# Redesigning a minibinder for papillomavirus protein E6

The target is protein E6 from Dyoomikronpapillomavirus 1.

Target sequence: MDFPTSIEGLCSELGIVAWHLQLNCIFCTCHLDIGDLCAFMHNGLKLKWIKSFPYAACHRCTLLQARVLAWRHQTRAAYAVTVEEDCGQPLGNIQIRCVVCTAILRPEDKLRHREHHRRFILAAGYWRGRCGHCWNTAL

Starting binder sequence: PEDFFEKLAKLLDKLLTFREMIEDLDEDPDDDDPAARARRRRRRERARKKFEELDEELEEYLERRIEIA

Predicted complex (target, then binder):
């Protein structure tokens, strides 16, 4: 038996719509409101199942945790060619999230890193970069 | 008047910016001009000190929050 890892999959399994879904944040234990659920789905984040019970992450904790992972768990910074070598795939085939907002980088975001010679970072085993919105965060 | 989340996020954004700056300064090719090399070294040292200050502040901030909670 598979546990769904997406809110869409869980809703389908339970036969309900997303705003009827009652999930708690794994970090702060608060209930996710509809805005939290929408952000979680938009960013393609995956549910965590603990003892057959599903948890998500509220938007606030998601944004904070993304930064904490970079702070505490960055081990490398590397240009696109090295990222491709490390993953054994072209950059376009590698799923990369924004280090600030967790959004999955679009092809133009990845190209921007290449064009501007800006490194990706390896944090907690996953390569991260900057989406267009977060390109110049905290300057 | 900033809440805990916003303050922590701002500190982390600054820290990550200084780390990236240090990485840029560390990787840049050798410069033929000795004065330019010296300016780069001083910029790197300043960025490193700022990074360390933020790292310590974040550690203290998180420890204080845990003790209060």
């Amino acid at each position: 038996m598979d546990f769904p890892t997406s809110i869409e999959g869980l809703c389908s399994e339970l036969g309900i719509v997303a705003w009827h879904l009652q999930l708690n944040c794994i970090f702060c234990t608060c209930h996710l409101d509809i805005g939290d659920l929408c952000a979680f789905m938009h960013n393609g984040l995956k549910l965590k199942w603990i003892k057959s019970f599903p948890y998500a992450a509220c938007h606030r904790c998601t944004l904070l945790q993304a930064r904490v992972l970079a702070w505490r768990h960055q081990t490398r910074a590397a240009y696109a060619v090295t990222v491709e070598e490390d993953c054994g795939q072209p950059l376009g085939n590698i799923q990369i999230r924004c280090v600030v907002c967790t959004a999955i980088l679009r092809p133009e975001d990845k190209l921007r890193h290449r064009e501007h010679h800006r490194r990706f970072i390896l944090a907690a085993g996953y390569w991260r970069g900057r989406c267009g919105h977060c390109w110049n965060t905290a300057l | 008047p900033e809440d805990f989340f916003e303050k922590l996020a701002k500190l982390l954004d600054k820290l990550l910016t200084f780390r990236e700056m240090i990485e840029d300064l560390d990787e840049d090719p050798d410069d033929d001009d000795p004065a330019a090399r010296a300016r780069r070294r001083r910029r790197r040292e300043r960025a490193r000190k700022k990074f360390e200050e933020l790292d310590e502040e974040l550690e203290e901030y998180l420890e204080r929050r845990i003790e209060i909670a």

Every structure and every effect on binding here is computed rather than measured, reflecting how a predictive model judges the interface.

## Thr17Trp

Thr17, in the binder's first helix, hydrogen-bonds to the backbone of target Ala138. What happens to affinity when Thr17Trp is introduced?

Result: Predicted affinity falls sharply, and the starting design remains the running best. No reliable binding pose emerges. Tryptophan lacks threonine's hydroxyl and may be too bulky beside this target loop.

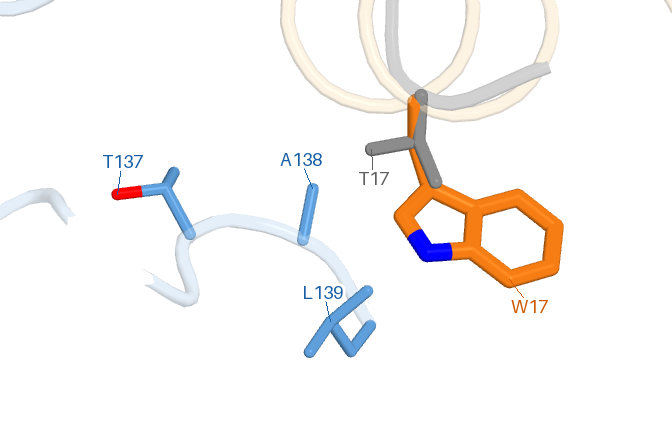
Thr17Trp overlaid on the earlier pose, with the old side chain gray, the new one orange, and target Thr137, Ala138 and Leu139 blue. Here and below, any dashes link polar atoms that lie close in one sampled model; some don't hold up in repeat predictions, and the text doesn't count them.

## Asp13Gln

Binder Asp13 forms a salt bridge with target Arg67 and rests against Thr137 and Ala138. What happens to binding in the Asp13Gln candidate?

Result: It likely goes down a long way, and the candidate is dropped. Its placement on the target becomes uncertain. Glutamine is neutral and longer, which suggests that this site needs aspartate's charge, its compact shape or both.

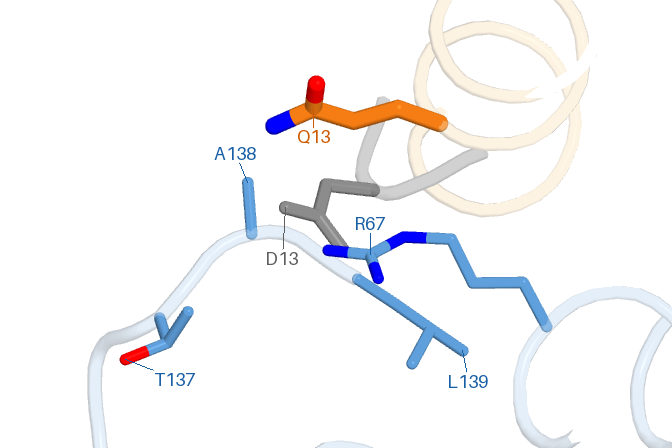
Asp13Gln beside target Arg67, Thr137, Ala138 and Leu139.

## Glu20Leu

Further along the first helix, Glu20 lies against target Arg118 and pairs with its charge. Does Glu20Leu reduce how well the binder holds on?

Result: Yes, the predicted hold is greatly reduced, so Glu20 stays. The complex cannot be modelled with confidence, probably because leucine offers nothing to replace the salt bridge.

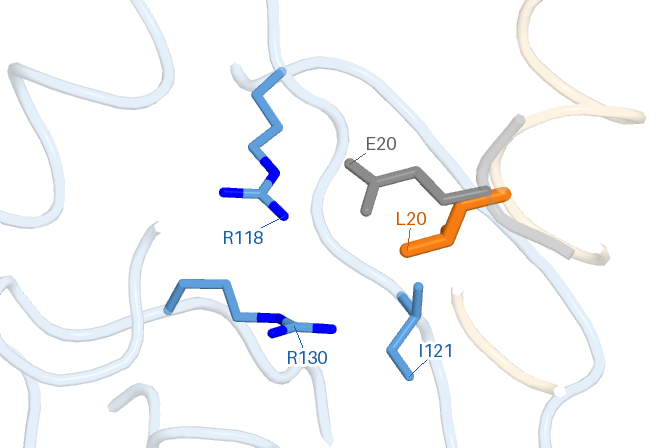
Glu20Leu overlaid on the earlier pose, near target Arg118, Ile121 and Arg130.

## Leu12Pro

Leu12, also in the first helix, nestles against target Arg67 and Trp71. Does Leu12Pro hurt binding?

Result: Yes, it is predicted to hurt badly, and Leu12 is kept. The candidate has no dependable pose. Proline cannot donate a backbone hydrogen bond, so it may distort the helix as well as remove leucine's packing.

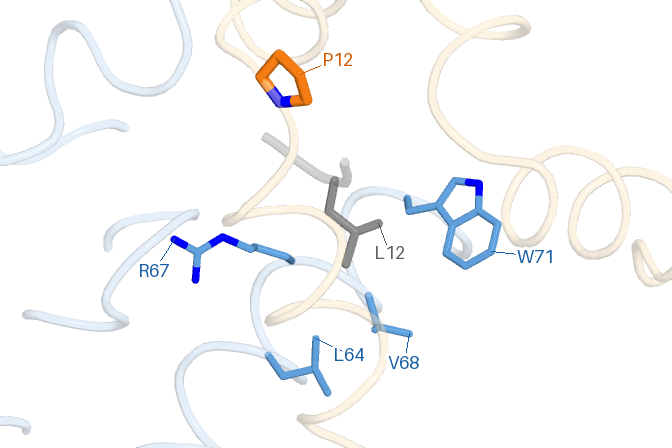
Leu12Pro overlaid on the earlier pose, with target Leu64, Arg67, Val68 and Trp71.

## Ala9Phe

Binder Ala9 touches only Arg67, on a target helix. Is Ala9Phe bad news for binding?

Result: No, good news: predicted binding rises, and this candidate becomes the running best. Phe9 reaches target Arg60, Leu63 and Leu64 as well as Arg67. Its ring plausibly covers a nonpolar patch formed by the leucines and the arginine stems. That appears to outweigh two losses: binder Asp3's salt bridge to target Arg60, and binder Phe5's contact with target Leu64.

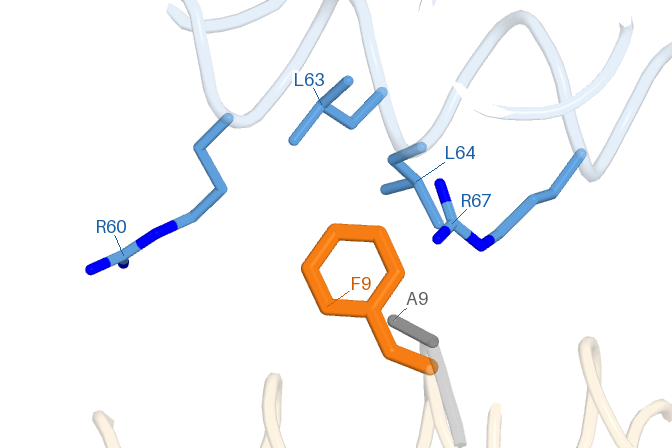
Ala9Phe with target Arg60, Leu63, Leu64 and Arg67.

## Glu20Asp

In the running best, binder Glu20 still forms its salt bridge with target Arg118. Is the Glu20Asp candidate worth pursuing?

Result: No, it is predicted to bind far worse, and no trustworthy pose is found. Aspartate keeps the charge but is one carbon shorter, so reach seems to matter here too.

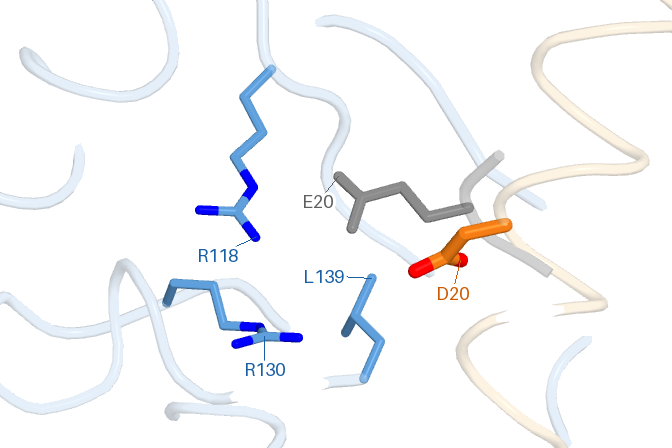
Glu20Asp near target Arg118, Arg130 and Leu139.

## Glu23Leu

Binder Glu23 hydrogen-bonds to target Gln74, touches Ala77 and makes a backbone hydrogen bond with Arg119. What happens to affinity with Glu23Leu?

Result: Computed affinity falls steeply, and the substitution is discarded. The binder's position is left in doubt, perhaps because a leucine side chain cannot hydrogen-bond to Gln74.

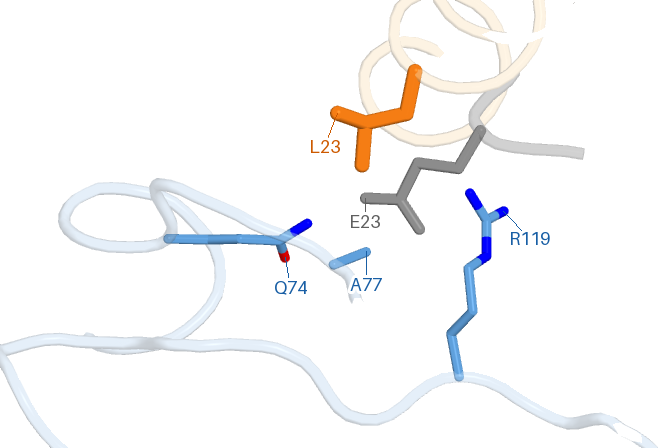
Glu23Leu with target Gln74, Ala77 and Arg119.

## Glu6Asn

Glu6, early in the binder's first helix, has no lasting contact with the target. What happens to binding in the Glu6Asn candidate?

Result: It likely stays put, and the running best is unchanged. Asn6 finds no regular partner either, which probably explains the indifference.

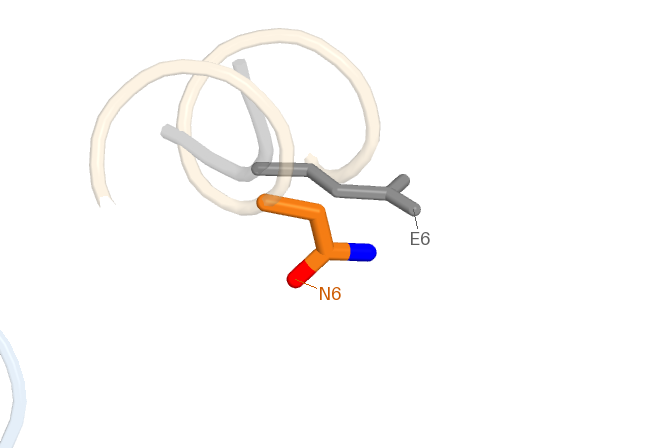
Glu6Asn, with no target residue close enough to draw.

## Glu23Asp

Binder Glu23 links target Gln74, Ala77 and Arg119. Does Glu23Asp loosen the binder's hold?

Result: Yes, the modelled hold is reduced, so Glu23 stays. Asp23 keeps the backbone hydrogen bond and leans on Arg119, but loses Gln74 and Ala77. New contacts from binder Leu16 to target Arg67 and binder Thr17 to target Ala138 do not compensate. Together with Glu23Leu, this suggests a need for both polarity and length.

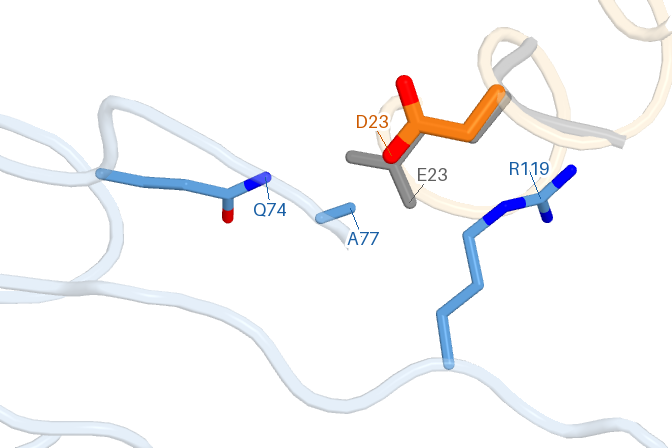
Glu23Asp with target Gln74, Ala77 and Arg119.

## Leu15Phe

Leu15, in the binder's first helix, sits against target Trp71. Does Leu15Phe hurt binding?

Result: Yes, predicted binding suffers severely, and Leu15 is retained. No convincing pose remains to inspect. Both residues are hydrophobic, so the trouble may be fitting a larger, rigid ring beside Trp71.

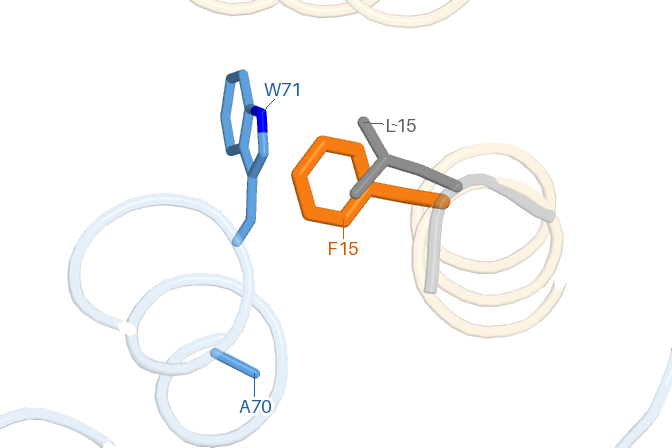
Leu15Phe overlaid on the earlier pose, beside target Ala70 and Trp71.

## Phe18Val

Binder Phe18 lies in the first helix without consistently touching the target. Is Phe18Val bad news for binding?

Result: No, binding is predicted to rise, and Phe18Val joins Ala9Phe in the running best. Val18 also stays off the target. Elsewhere, binder Glu23 gains packing against target Arg119, while binder Arg19 loses packing against target Trp71. These contacts do not clearly explain the gain.

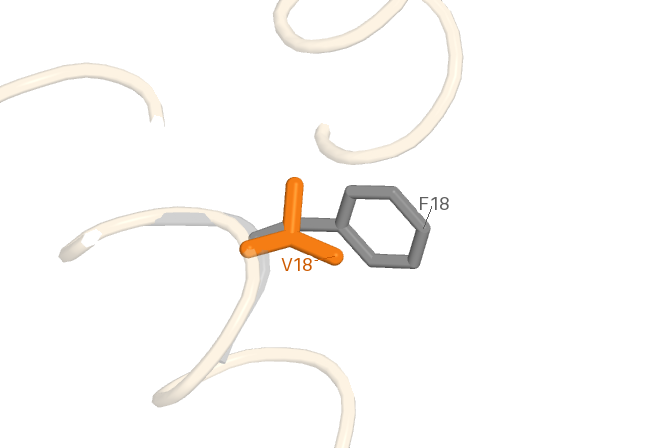
Phe18Val, with no target residue near enough to show.

## Arg19Gln

Binder Arg19 hydrogen-bonds to the backbone of target Ala70 and to Gln74, which it also lies against. Is Arg19Gln worth pursuing?

Result: No, it is expected to bind much worse. Gln19 only grazes target Ala70, Trp71 and Gln74. It probably lacks the reach and the array of hydrogen-bond donors that let arginine tie these groups together.

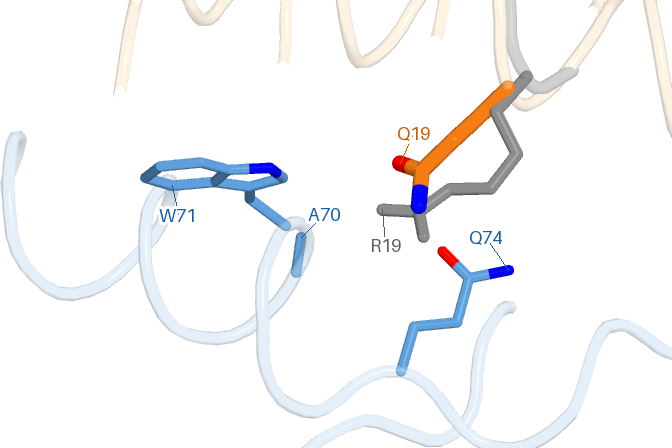
Arg19Gln with target Ala70, Trp71 and Gln74.

## Glu20Asp alongside Val18

With Val18 in place, binder Glu20 continues to pair with target Arg118. What happens to affinity when Glu20Asp is introduced now?

Result: Predicted affinity again falls sharply, and Glu20 stays. Asp20 merely brushes target Arg118, Arg119 and Arg130, supporting the idea that it is too short. Binder Asp13 and Leu16 pick up contacts with target Leu139 and Arg67, respectively, while binder Glu23 loses its packing against Arg119.

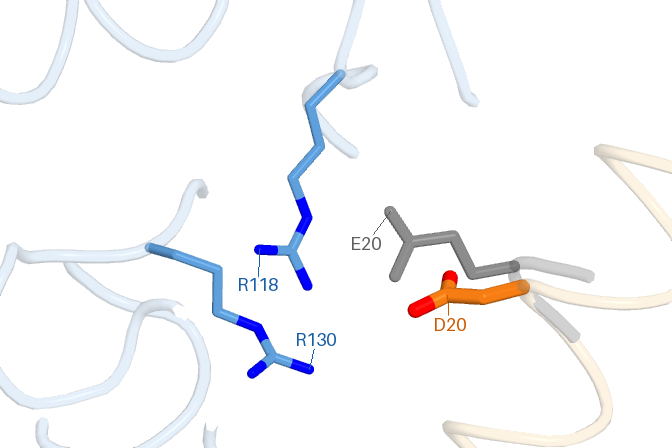
Glu20Asp near target Arg118 and Arg130.

## Glu59Ala

On the binder's second helix, Glu59 touches target Trp71 and forms a salt bridge with Arg72. What happens to binding in the Glu59Ala candidate?

Result: It likely stays about level, and the running best stands. Ala59 hardly reaches either partner, so this salt bridge appears dispensable.

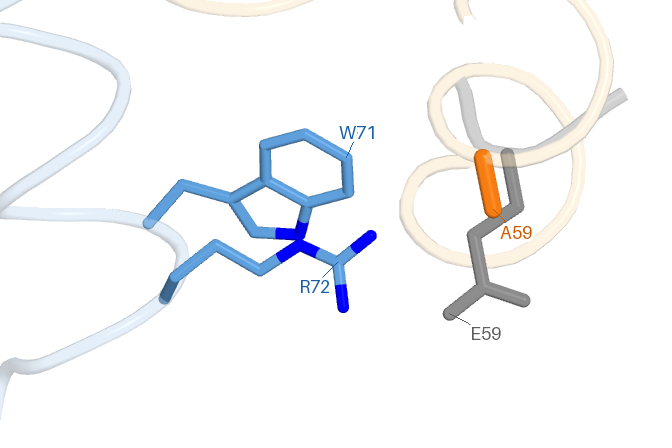
Glu59Ala beside target Trp71 and Arg72.

## Pro1Ser, Glu6Asn and Glu23Leu

Binder Pro1 and Glu6 have no stable target contacts, while Glu23 engages target Gln74, Ala77 and Arg119. Do Pro1Ser, Glu6Asn and Glu23Leu together weaken the hold?

Result: Yes, the predicted hold is far weaker, and none is kept. The pose is unresolved. Glu23Leu is the likely culprit, given its earlier effect alone and the neutrality of Glu6Asn, though Pro1Ser is untested by itself.

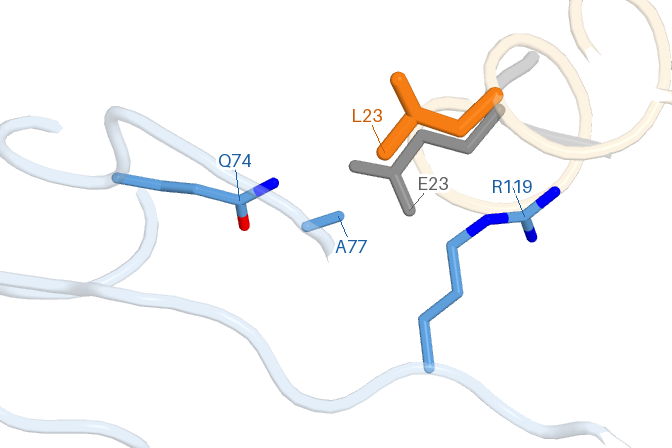
Glu23Leu overlaid on the earlier pose, with target Gln74, Ala77 and Arg119.

## Leu58Ile

Leu58, on the binder's second helix, presses against target Trp71. Does Leu58Ile hurt binding?

Result: No, computed binding is essentially unchanged, and the running best keeps Leu58. Ile58 meets the same tryptophan, which seems to accept either branching pattern here.

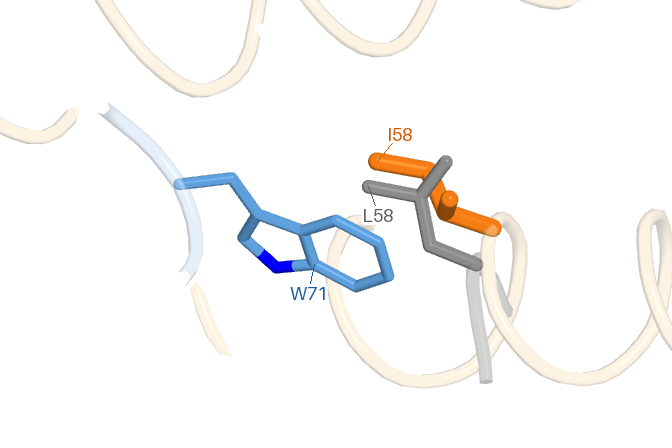
Leu58Ile beside target Trp71.

## Glu27Arg

Late in the first helix, Glu27 hydrogen-bonds to and rests on target Tyr79, and forms a salt bridge with Arg119. Is Glu27Arg bad news?

Result: Yes, predicted binding suffers greatly, and the candidate is set aside. It cannot be placed reliably, plausibly because reversing the charge turns attraction to Arg119 into repulsion.

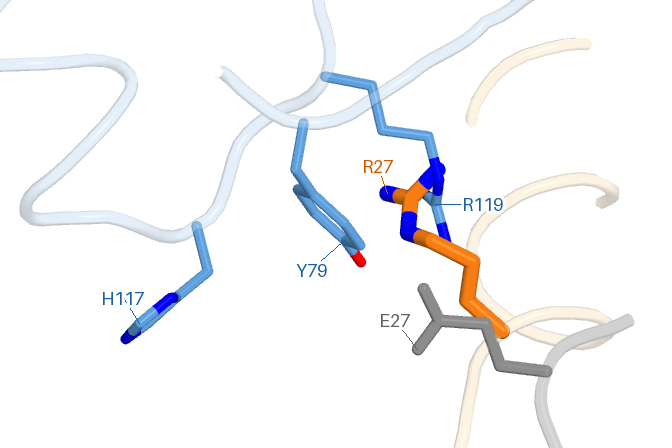
Glu27Arg overlaid on the earlier pose, near target Tyr79, His117 and Arg119.

## Glu27Asp, Leu58Ile and Ala69Gln

Binder Glu27 engages target Tyr79 and Arg119, binder Leu58 meets target Trp71, and the binder's terminal Ala69 has no regular partner. Is combining Glu27Asp, Leu58Ile and Ala69Gln worth pursuing?

Result: Not for binding, which is predicted to be about the same, so none is adopted. Asp27 keeps the hydrogen bond and salt bridge, with its packing shifted from Tyr79 to Arg119. Ile58 still touches Trp71, and Gln69 stays clear. Charge seems to matter more than length at position 27.

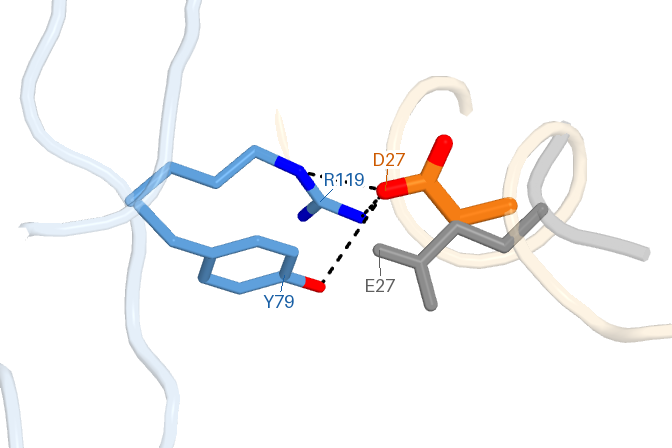
Glu27Asp with target Tyr79 and Arg119.

## Glu2Arg, Leu58Ile and Leu62Met

In the running best, binder Glu2 forms a salt bridge with target Arg60, while binder Leu58 and Leu62 contact target Trp71. What happens to affinity with Glu2Arg, Leu58Ile and Leu62Met?

Result: Predicted affinity rises, and all three enter the running best. Arg2 has no persistent target contact, while Ile58 and Met62 stay against Trp71. Binder Arg65 now touches target Leu64, and binder Asp13 loses packing against target Arg67 and Ala138. Flexible methionine may suit the tryptophan, but no single substitution can take the credit, and Leu58Ile alone is neutral.

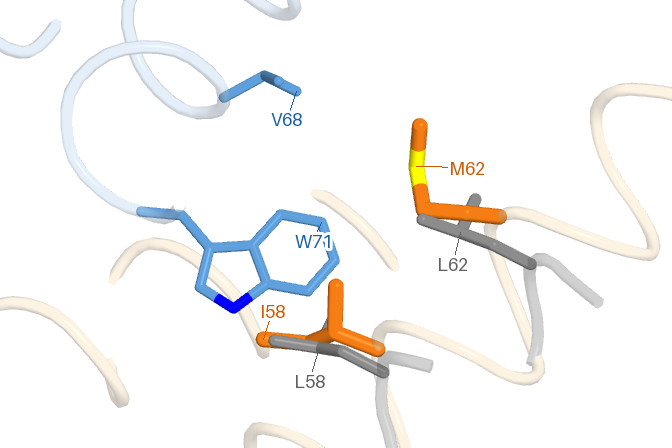
Leu62Met and Leu58Ile with target Val68 and Trp71.

## What this target wants from a binder

The best design overall carries Glu2Arg, Ala9Phe, Phe18Val, Leu58Ile and Leu62Met. Its interface is confidently modelled, and it is predicted to bind far better than the start.

Final binder sequence: PRDFFEKLFKLLDKLLTVREMIEDLDEDPDDDDPAARARRRRRRERARKKFEELDEEIEEYMERRIEIA

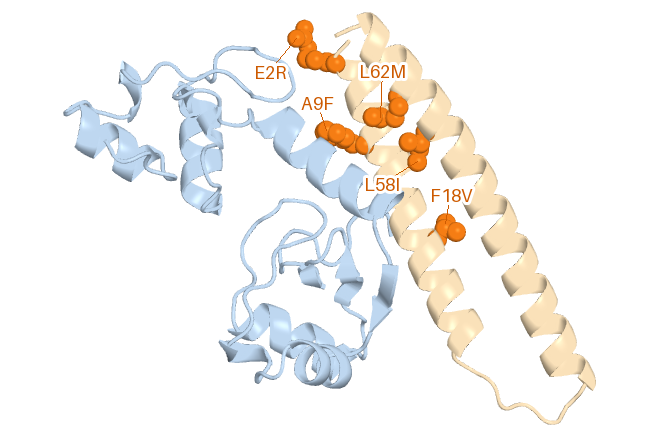
The whole final complex, with the target pale blue, the binder pale orange and side chains that differ from the start as orange spheres.

The predictions favor hydrophobic cover for the target's helical surface from Arg60 to Trp71. On the binder, that means phenylalanine at 9, leucines at 12 and 15, and medium-sized nonpolar side chains at 58 and 62. Away from the interface, valine is preferred to phenylalanine at 18, for unclear reasons.

They also favor a row of polar residues along the binder's first helix: Asp13 for target Arg67, Thr17 for the backbone of target Ala138, and Arg19 for target Gln74 and the nearby backbone. Binder positions 20 and 23 appear to need glutamate's full length to reach target Arg118 and Gln74, whereas 27 seems to accept either acid opposite target Arg119. Positions 6 and 59 tolerate the substitutions tried.

The changes to avoid, by these predictions, are proline at 12, bulky rings at 15 or 17, shorter side chains at 19, 20 or 23, and removing or reversing the negative charges at 13, 20, 23 and 27.